# Minibinder substitutions against an acyl carrier protein

The target is an acyl carrier protein from Hyphomicrobiales.

Target sequence: MSSTFDRVADIIAETSEIDREEITPESHTIEDLGIDSLDFLDIVFAIDKEFGIKIPLEKWTQEVNEGQVPTEEYFVLKNLCAKIDELVAAKAAG

Starting binder: VGVSPAVIRRLRRLGREMLEVAEEQGVNAAEYDGDMERLLEEARTPLEAYLAMRRIVEEAVARQ

Folding the sequences together gives this model.
């Protein structure tokens, strides 16, 4: 059984041609891994499909752009995975 | 000024993938091709196009 991080890291490696070994929970998808915005959209779609969730990307982007939330809360993998776990739990409860 | 043709091509591929998943739910993807192309022509940013395409697909699945 793979962890949320392992499942997300596999998706990223497949989508962006990044070596799986370079991907860590501390990696910033843009700053460290160099994922462009279109690759990130592909990754979000794959995550939605893999976990059966709907990432609220418009809300996340607005919060970052308006300075309400630092980019690290959504784009560093350990934090992204924590958000994914929250969304999965919320969907299961509903 | 909208998104570049290269970016539009990548977004169109993503929209096609979205519709392919929806076909597994019974959606007739051909019914939505025109809407998807119109969205790509009108979008100001890749995120705007992505969200609009996702909304169309979600509504299409809900109609099944």
């Amino acid at each position: 059984m793979s962890s949320t991080f392992d499942r997300v890291a596999d998706i990223i490696a497949e989508t962006s041609e990044i070596d799986r070994e370079e991907i860590t929970p501390e990696s910033h998808t843009i700053e460290d891994l160099g994922i462009d915005s279109l690759d990130f959209l592909d990754i979000v779609f794959a995550i939605d499909k893999e976990f059966g969730i709907k990432i609220p990307l418009e809300k996340w982007t607005q919060e970052v752009n308006e300075g309400q939330v630092p980019t690290e809360e959504y784009f560093v993998l350990k934090n992204l995975c924590a958000k994914i776990d929250e969304l999965v739990a919320a969907k299961a409860a509903g | 000024v909208g998104v570049s043709p290269a970016v539009i091509r990548r977004l169109r591929r993503l929209g096609r993938e979205m519709l392919e998943v929806a076909e597994e739910q019974g959606v007739n993807a051909a019914e939505y091709d025109g809407d998807m192309e119109r969205l790509l022509e009108e979008a100001r940013t890749p995120l705007e196009a992505y969200l609009a395409m996702r909304r169309i697909v979600e509504e299409a699945v809900a109609r099944q």

All structures and outcomes here are computed predictions, and none has been measured.

## The middle of the interface

What does L11Y+L14S, in the binder's first helix, do to the starting design?

Computed binding goes down, so the start remains the current lead. Binder L11 rests against target L38, and L14 against target L41 and F45. The variant cannot be placed reliably, but a bulkier ring and a small polar serine plausibly suit this greasy surface less well than leucines.

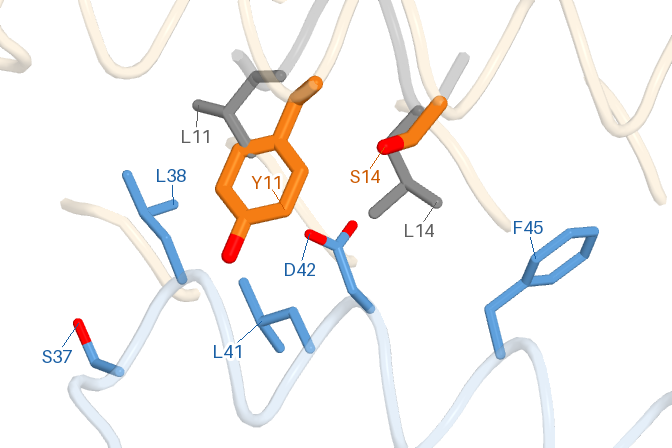
L11Y+L14S is laid onto the earlier pose, with old side chains gray, new ones orange, and target S37, L38, L41, D42 and F45 blue. The close-ups each come from a single predicted structure, whose polar contacts are dashed; the description keeps to bonds found in a majority of the models.

How does L14A+L47V, spanning the first and third helices, fare?

It lowers computed binding and is dropped. Binder L14 covers target L41 and F45, while L47 meets target L57 and T61. Both replacements are nonpolar but shorter, suggesting that reach matters, though there is no dependable pose to confirm it.

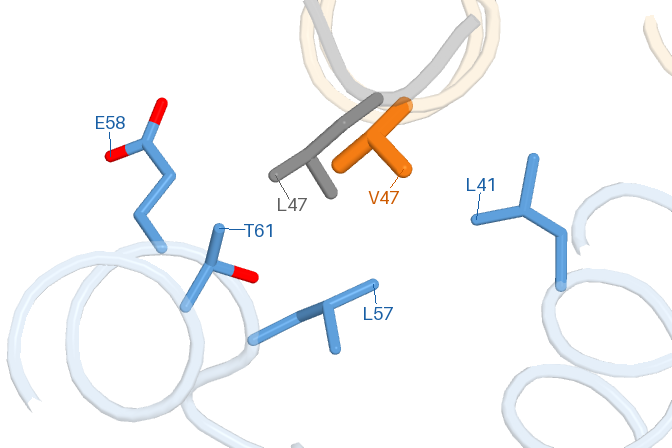
L47V is shown with target L41, L57, E58 and T61.

## The rim and beyond

What follows from A6E+V61P, in the first and third helices?

Computed binding holds about level, and neither substitution is kept. Neither position touches the target steadily before or after, which may be why even a proline, usually awkward in a helix, is tolerated.

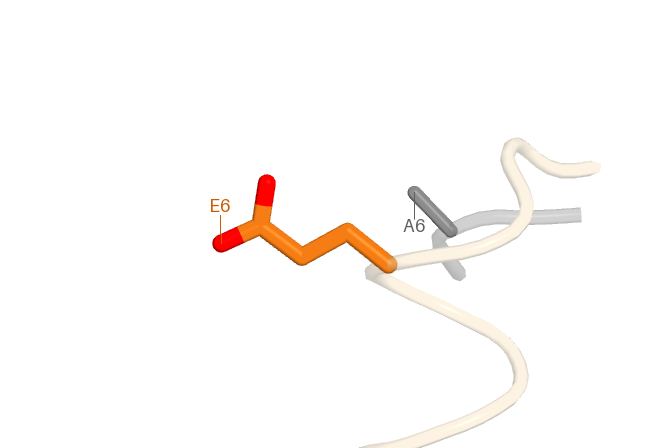
A6E is shown with no target residue near enough to draw.

Where does computed binding go with V3L+E58D, in the opening loop and third helix?

It goes up, making this the current lead. Binder position 3 has no lasting target contact in either form. At position 58, the shorter aspartate keeps the salt bridge to target K54 without glutamate's packing against it. These contacts do not explain the gain.

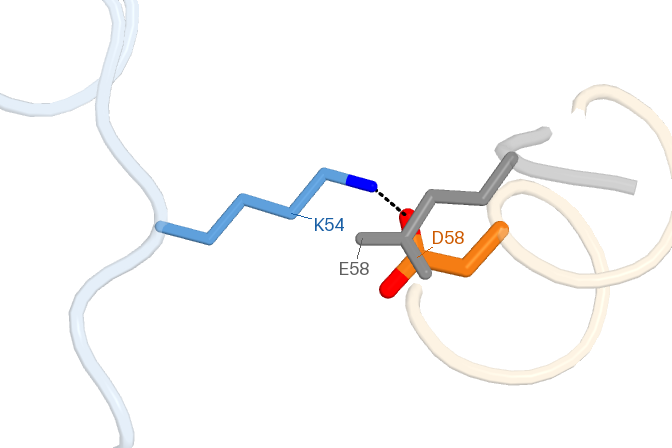
Binder E58D appears beside target K54.

What is the effect of V7E+A22G, both in the first helix?

Computed binding rises, and the pair is carried forward. Binder E7 leans on target L38 as valine did, presumably through the nonpolar part of its side chain, while position 22 stays out of steady contact. The cause is unclear, and neither substitution can be credited alone.

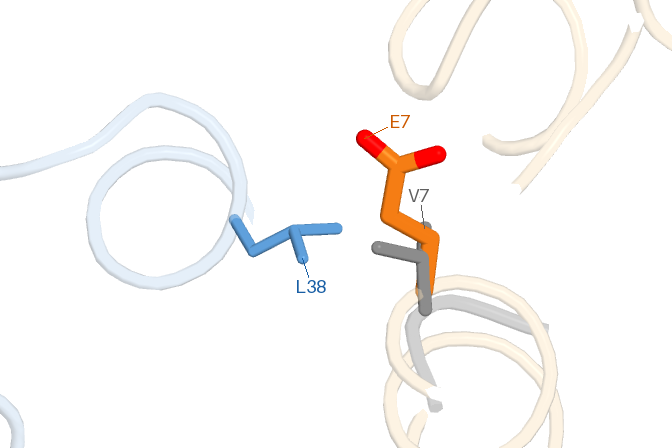
V7E appears beside target L38.

## Around target L41

What happens with L14S alone, in the first helix?

Computed binding falls steeply, so leucine stays. The serine hydrogen-bonds to target D42 but gives up the packing against target L41 and F45, although binder Y50 now reaches F45. This trial isolates position 14 and suggests that a hydrogen bond cannot repay the loss of hydrophobic cover there.

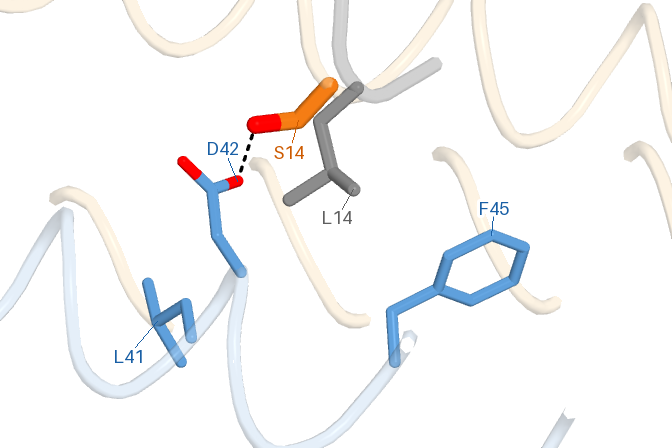
L14S is shown with target L41, D42 and F45.

How does L14R+L47F compare with the current lead?

Its computed binding is far lower, and it is set aside. Binder R14 forms a salt bridge with target D42 and still touches F45, but loses L41. Binder F47 adds target S37, F40 and L41 to leucine's contacts, while binder R10 loses its bridge to target D36. A charge at the greasy patch, crowding by the ring, or both may outweigh the added contacts.

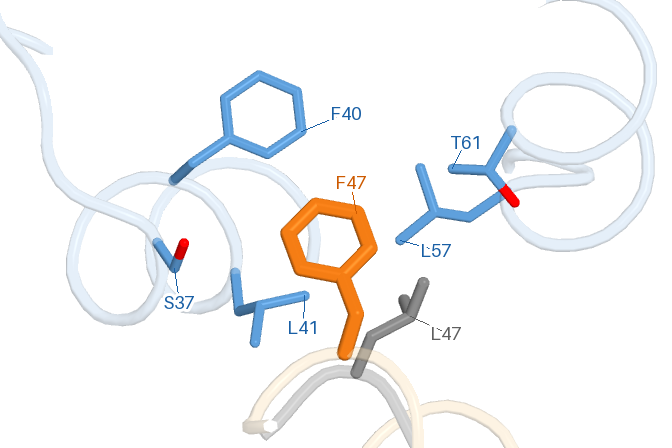
L47F is shown with target S37, F40, L41, L57 and T61.

What comes of P46L+Y50W, in the third helix?

Computed binding goes down sharply, leaving the current lead in place. Binder P46 sits against target L38, and Y50 against target L41 and L57. The larger replacements may not fit, but the variant's placement is too uncertain to tell.

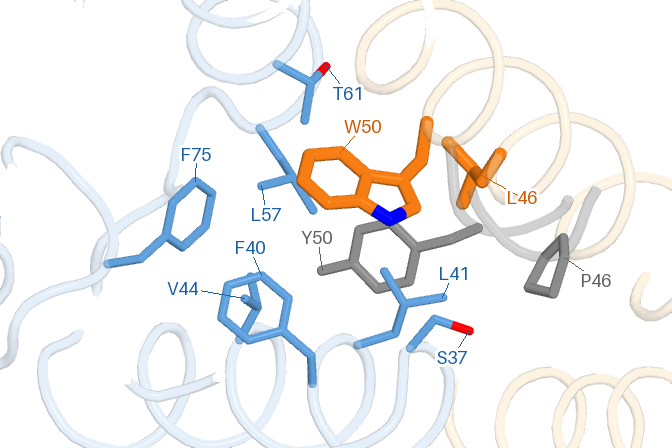
P46L+Y50W is overlaid on the earlier pose, near target residues including S37, F40, L41 and L57.

## Target L38 and its acidic neighbours

What does R10I+D58E, in the first and third helices, do?

It brings a large drop in computed binding and is not kept. Binder I10 retains arginine's contact with target L38 but cannot form its salt bridges to target D36 and D39, and a new bridge from binder R13 to target D42 appears not to compensate. Either acid at position 58 pairs with target K54, so position 10 is the likelier cause.

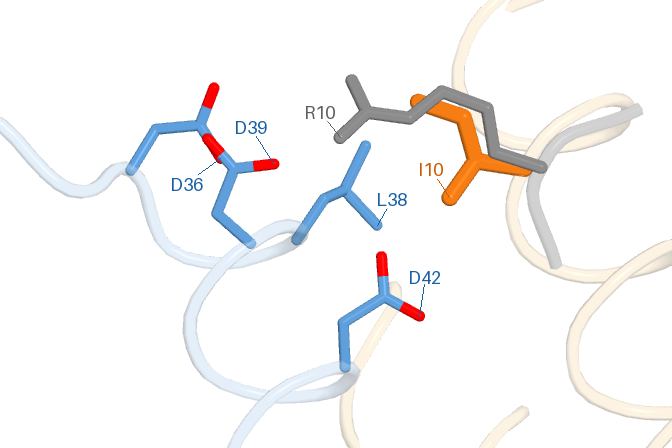
R10I is shown with target D36, L38, D39 and D42.

How does the design respond to A6Y, early in the first helix?

Computed binding goes up, and Y6 joins the current lead. Alanine has no steady partner, whereas tyrosine lies against target L38. Covering more of that leucine probably explains the gain, which comes even though binder R10 loses its bridge to target D36.

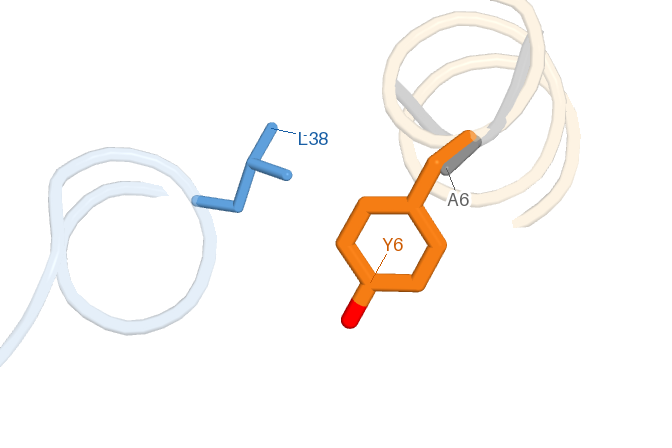
A6Y appears beside target L38.

What is the result of E7M+R10I, in the same helix?

Computed binding drops a long way, so both are discarded. Both positions still touch target L38, but the salt bridges that binder R10 now makes with target D39 and D42 disappear. Binder R13 again pairs with D42, apparently a poor stand-in.

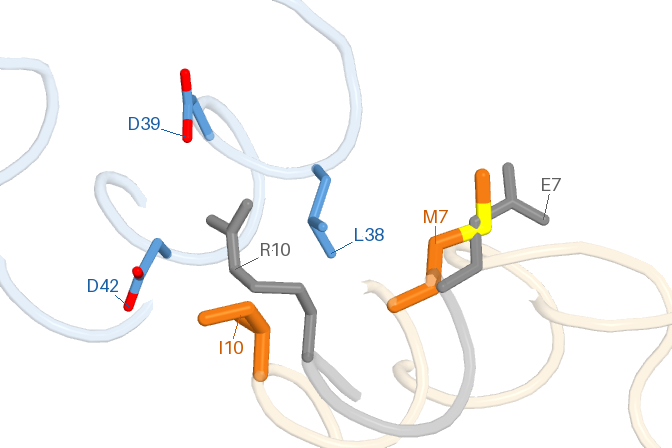
E7M+R10I is shown with target L38, D39 and D42.

Which way does L11F+M18S, also in the first helix, move computed binding?

It moves far down, and the current lead stands. Binder L11 contacts target L38, and M18 contacts target F45. No trustworthy pose emerges for the variant, so crowding by phenylalanine and lost hydrophobic cover from serine remain only possibilities.

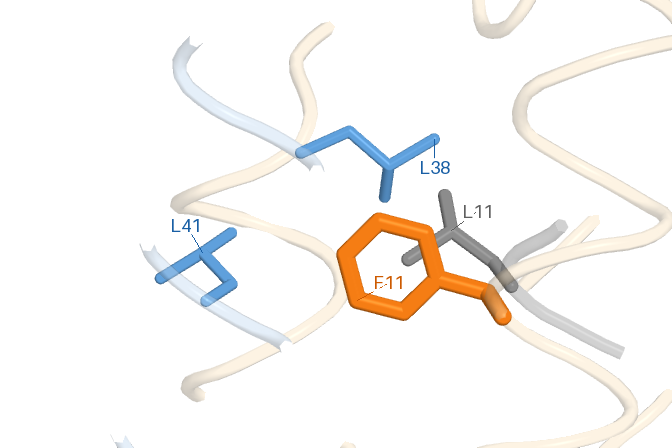
L11F is shown with target L38 and L41.

What happens with E7R+R10L?

Computed binding goes down heavily, and the pair is dropped. Both new residues touch target L38, but binder Y6 and P46 lose it, and position 10 no longer bridges to target D39 and D42. Binder R13 picks up D42, while R7 forms no salt bridge. The positive charge seems to need the right location, since an arginine one turn away does not rescue the design.

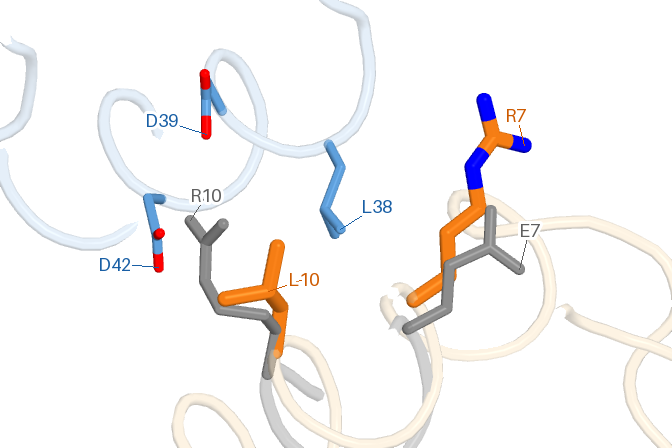
E7R+R10L is shown with target L38, D39 and D42.

## From target F45 to L57

How does L47V+R54F, in the third helix, turn out?

Computed binding plunges, so neither is retained. Binder V47 loses target L57 and only grazes L41. Binder R54 lies against target F45 and forms a salt bridge with D48, whereas phenylalanine touches only target K54. Lost reach and lost charge pairing could both contribute.

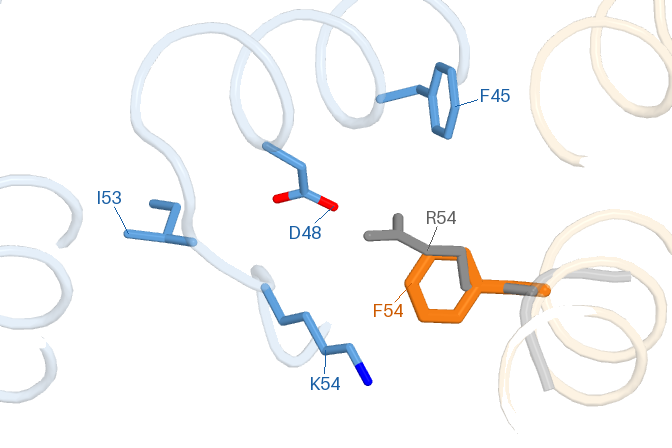
Binder R54F is shown with target F45, D48, I53 and K54.

What does E7L+R54K, in the first and third helices, bring?

It sends computed binding far down and is set aside. Binder L7 still meets target L38, though Y6 slips off it. The new lysine keeps target F45 but misses the bridge to D48. Arginine's longer reach and broad charged tip may be what that aspartate needs, although this trial does not isolate R54K.

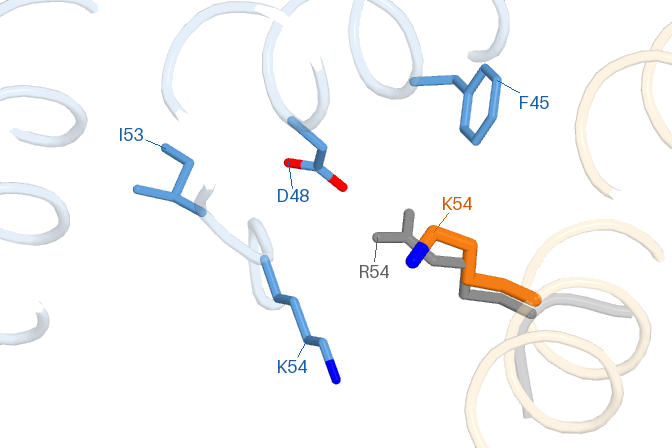
Binder R54K is shown with target F45, D48, I53 and K54.

What is the effect of V1P+E17Y+L39A, in the opening loop, first helix and second helix?

Computed binding climbs, and this variant becomes the current lead. Binder position 17 trades a salt bridge with target K49 for packing against F45 and K49. Binder L14 also gains packing against target D42, and R54 against target D48. Positions 1 and 39 make no regular target contact, so the tyrosine is the likeliest contributor, though it is not tested alone.

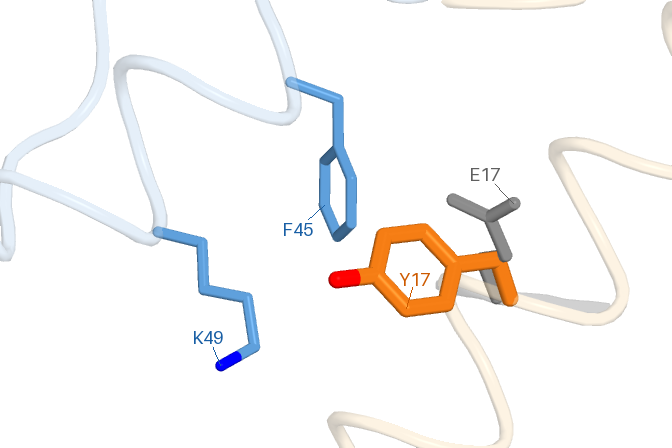
E17Y is shown with target F45 and K49.

How does L14R+Y17E+L47F fare?

Computed binding goes down by a wide margin, and the current lead is unchanged. Binder R14 gains a salt bridge to target D42 but loses L41, E17 keeps target F45 but loses K49, and F47 again spreads onto target S37, F40 and L41. Binder V21 and R54 both come away from target F45. The resemblance to the L14R+L47F trial suggests that Y17E is not solely responsible.

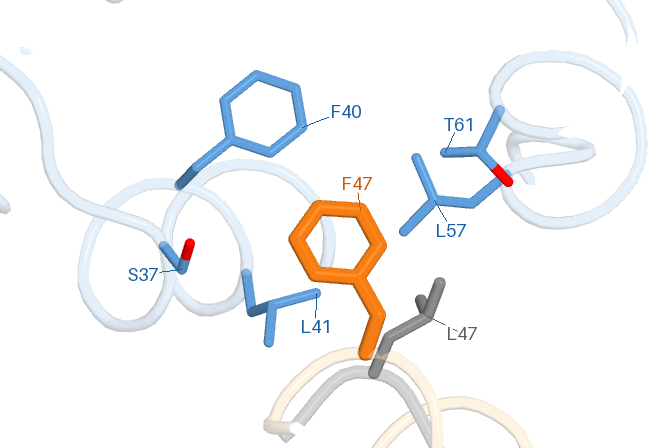
L47F appears among target S37, F40, L41, L57 and T61.

## The whole interface

The best design carries V1P+V3L+A6Y+V7E+E17Y+A22G+L39A+E58D. Its computed binding is far above that of the start, and its interface is predicted with confidence.

Its sequence: PGLSPYEIRRLRRLGRYMLEVGEEQGVNAAEYDGDMERALEEARTPLEAYLAMRRIVDEAVARQ

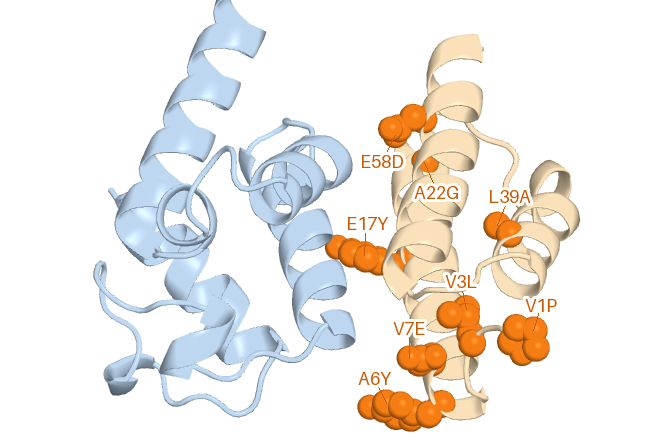
The final complex shows the target in pale blue and the binder in pale orange, with side chains that differ from the start as orange spheres.

The predictions favor a binder that covers target L38, L41 and F45 with nonpolar side chains. Leucine at binder position 14 has the most direct support, while the case for L11, M18, P46 and Y50, and for L47 against target L57 and T61, rests on combined substitutions. Tyrosine extends the cover at position 6 and probably helps at 17.

Around that patch, they favor well-placed charges: arginine at binder position 10 for target D39 and D42, arginine at 54 for target D48, and an acid at 58 for target K54. They argue against serine at 14 and against exchanging either arginine for a nonpolar residue. Lysine at 54, alanine or arginine at 14, serine at 18, valine at 47, and bulkier residues at 11, 46, 47 or 50 also look best avoided, although each is tested only alongside other substitutions.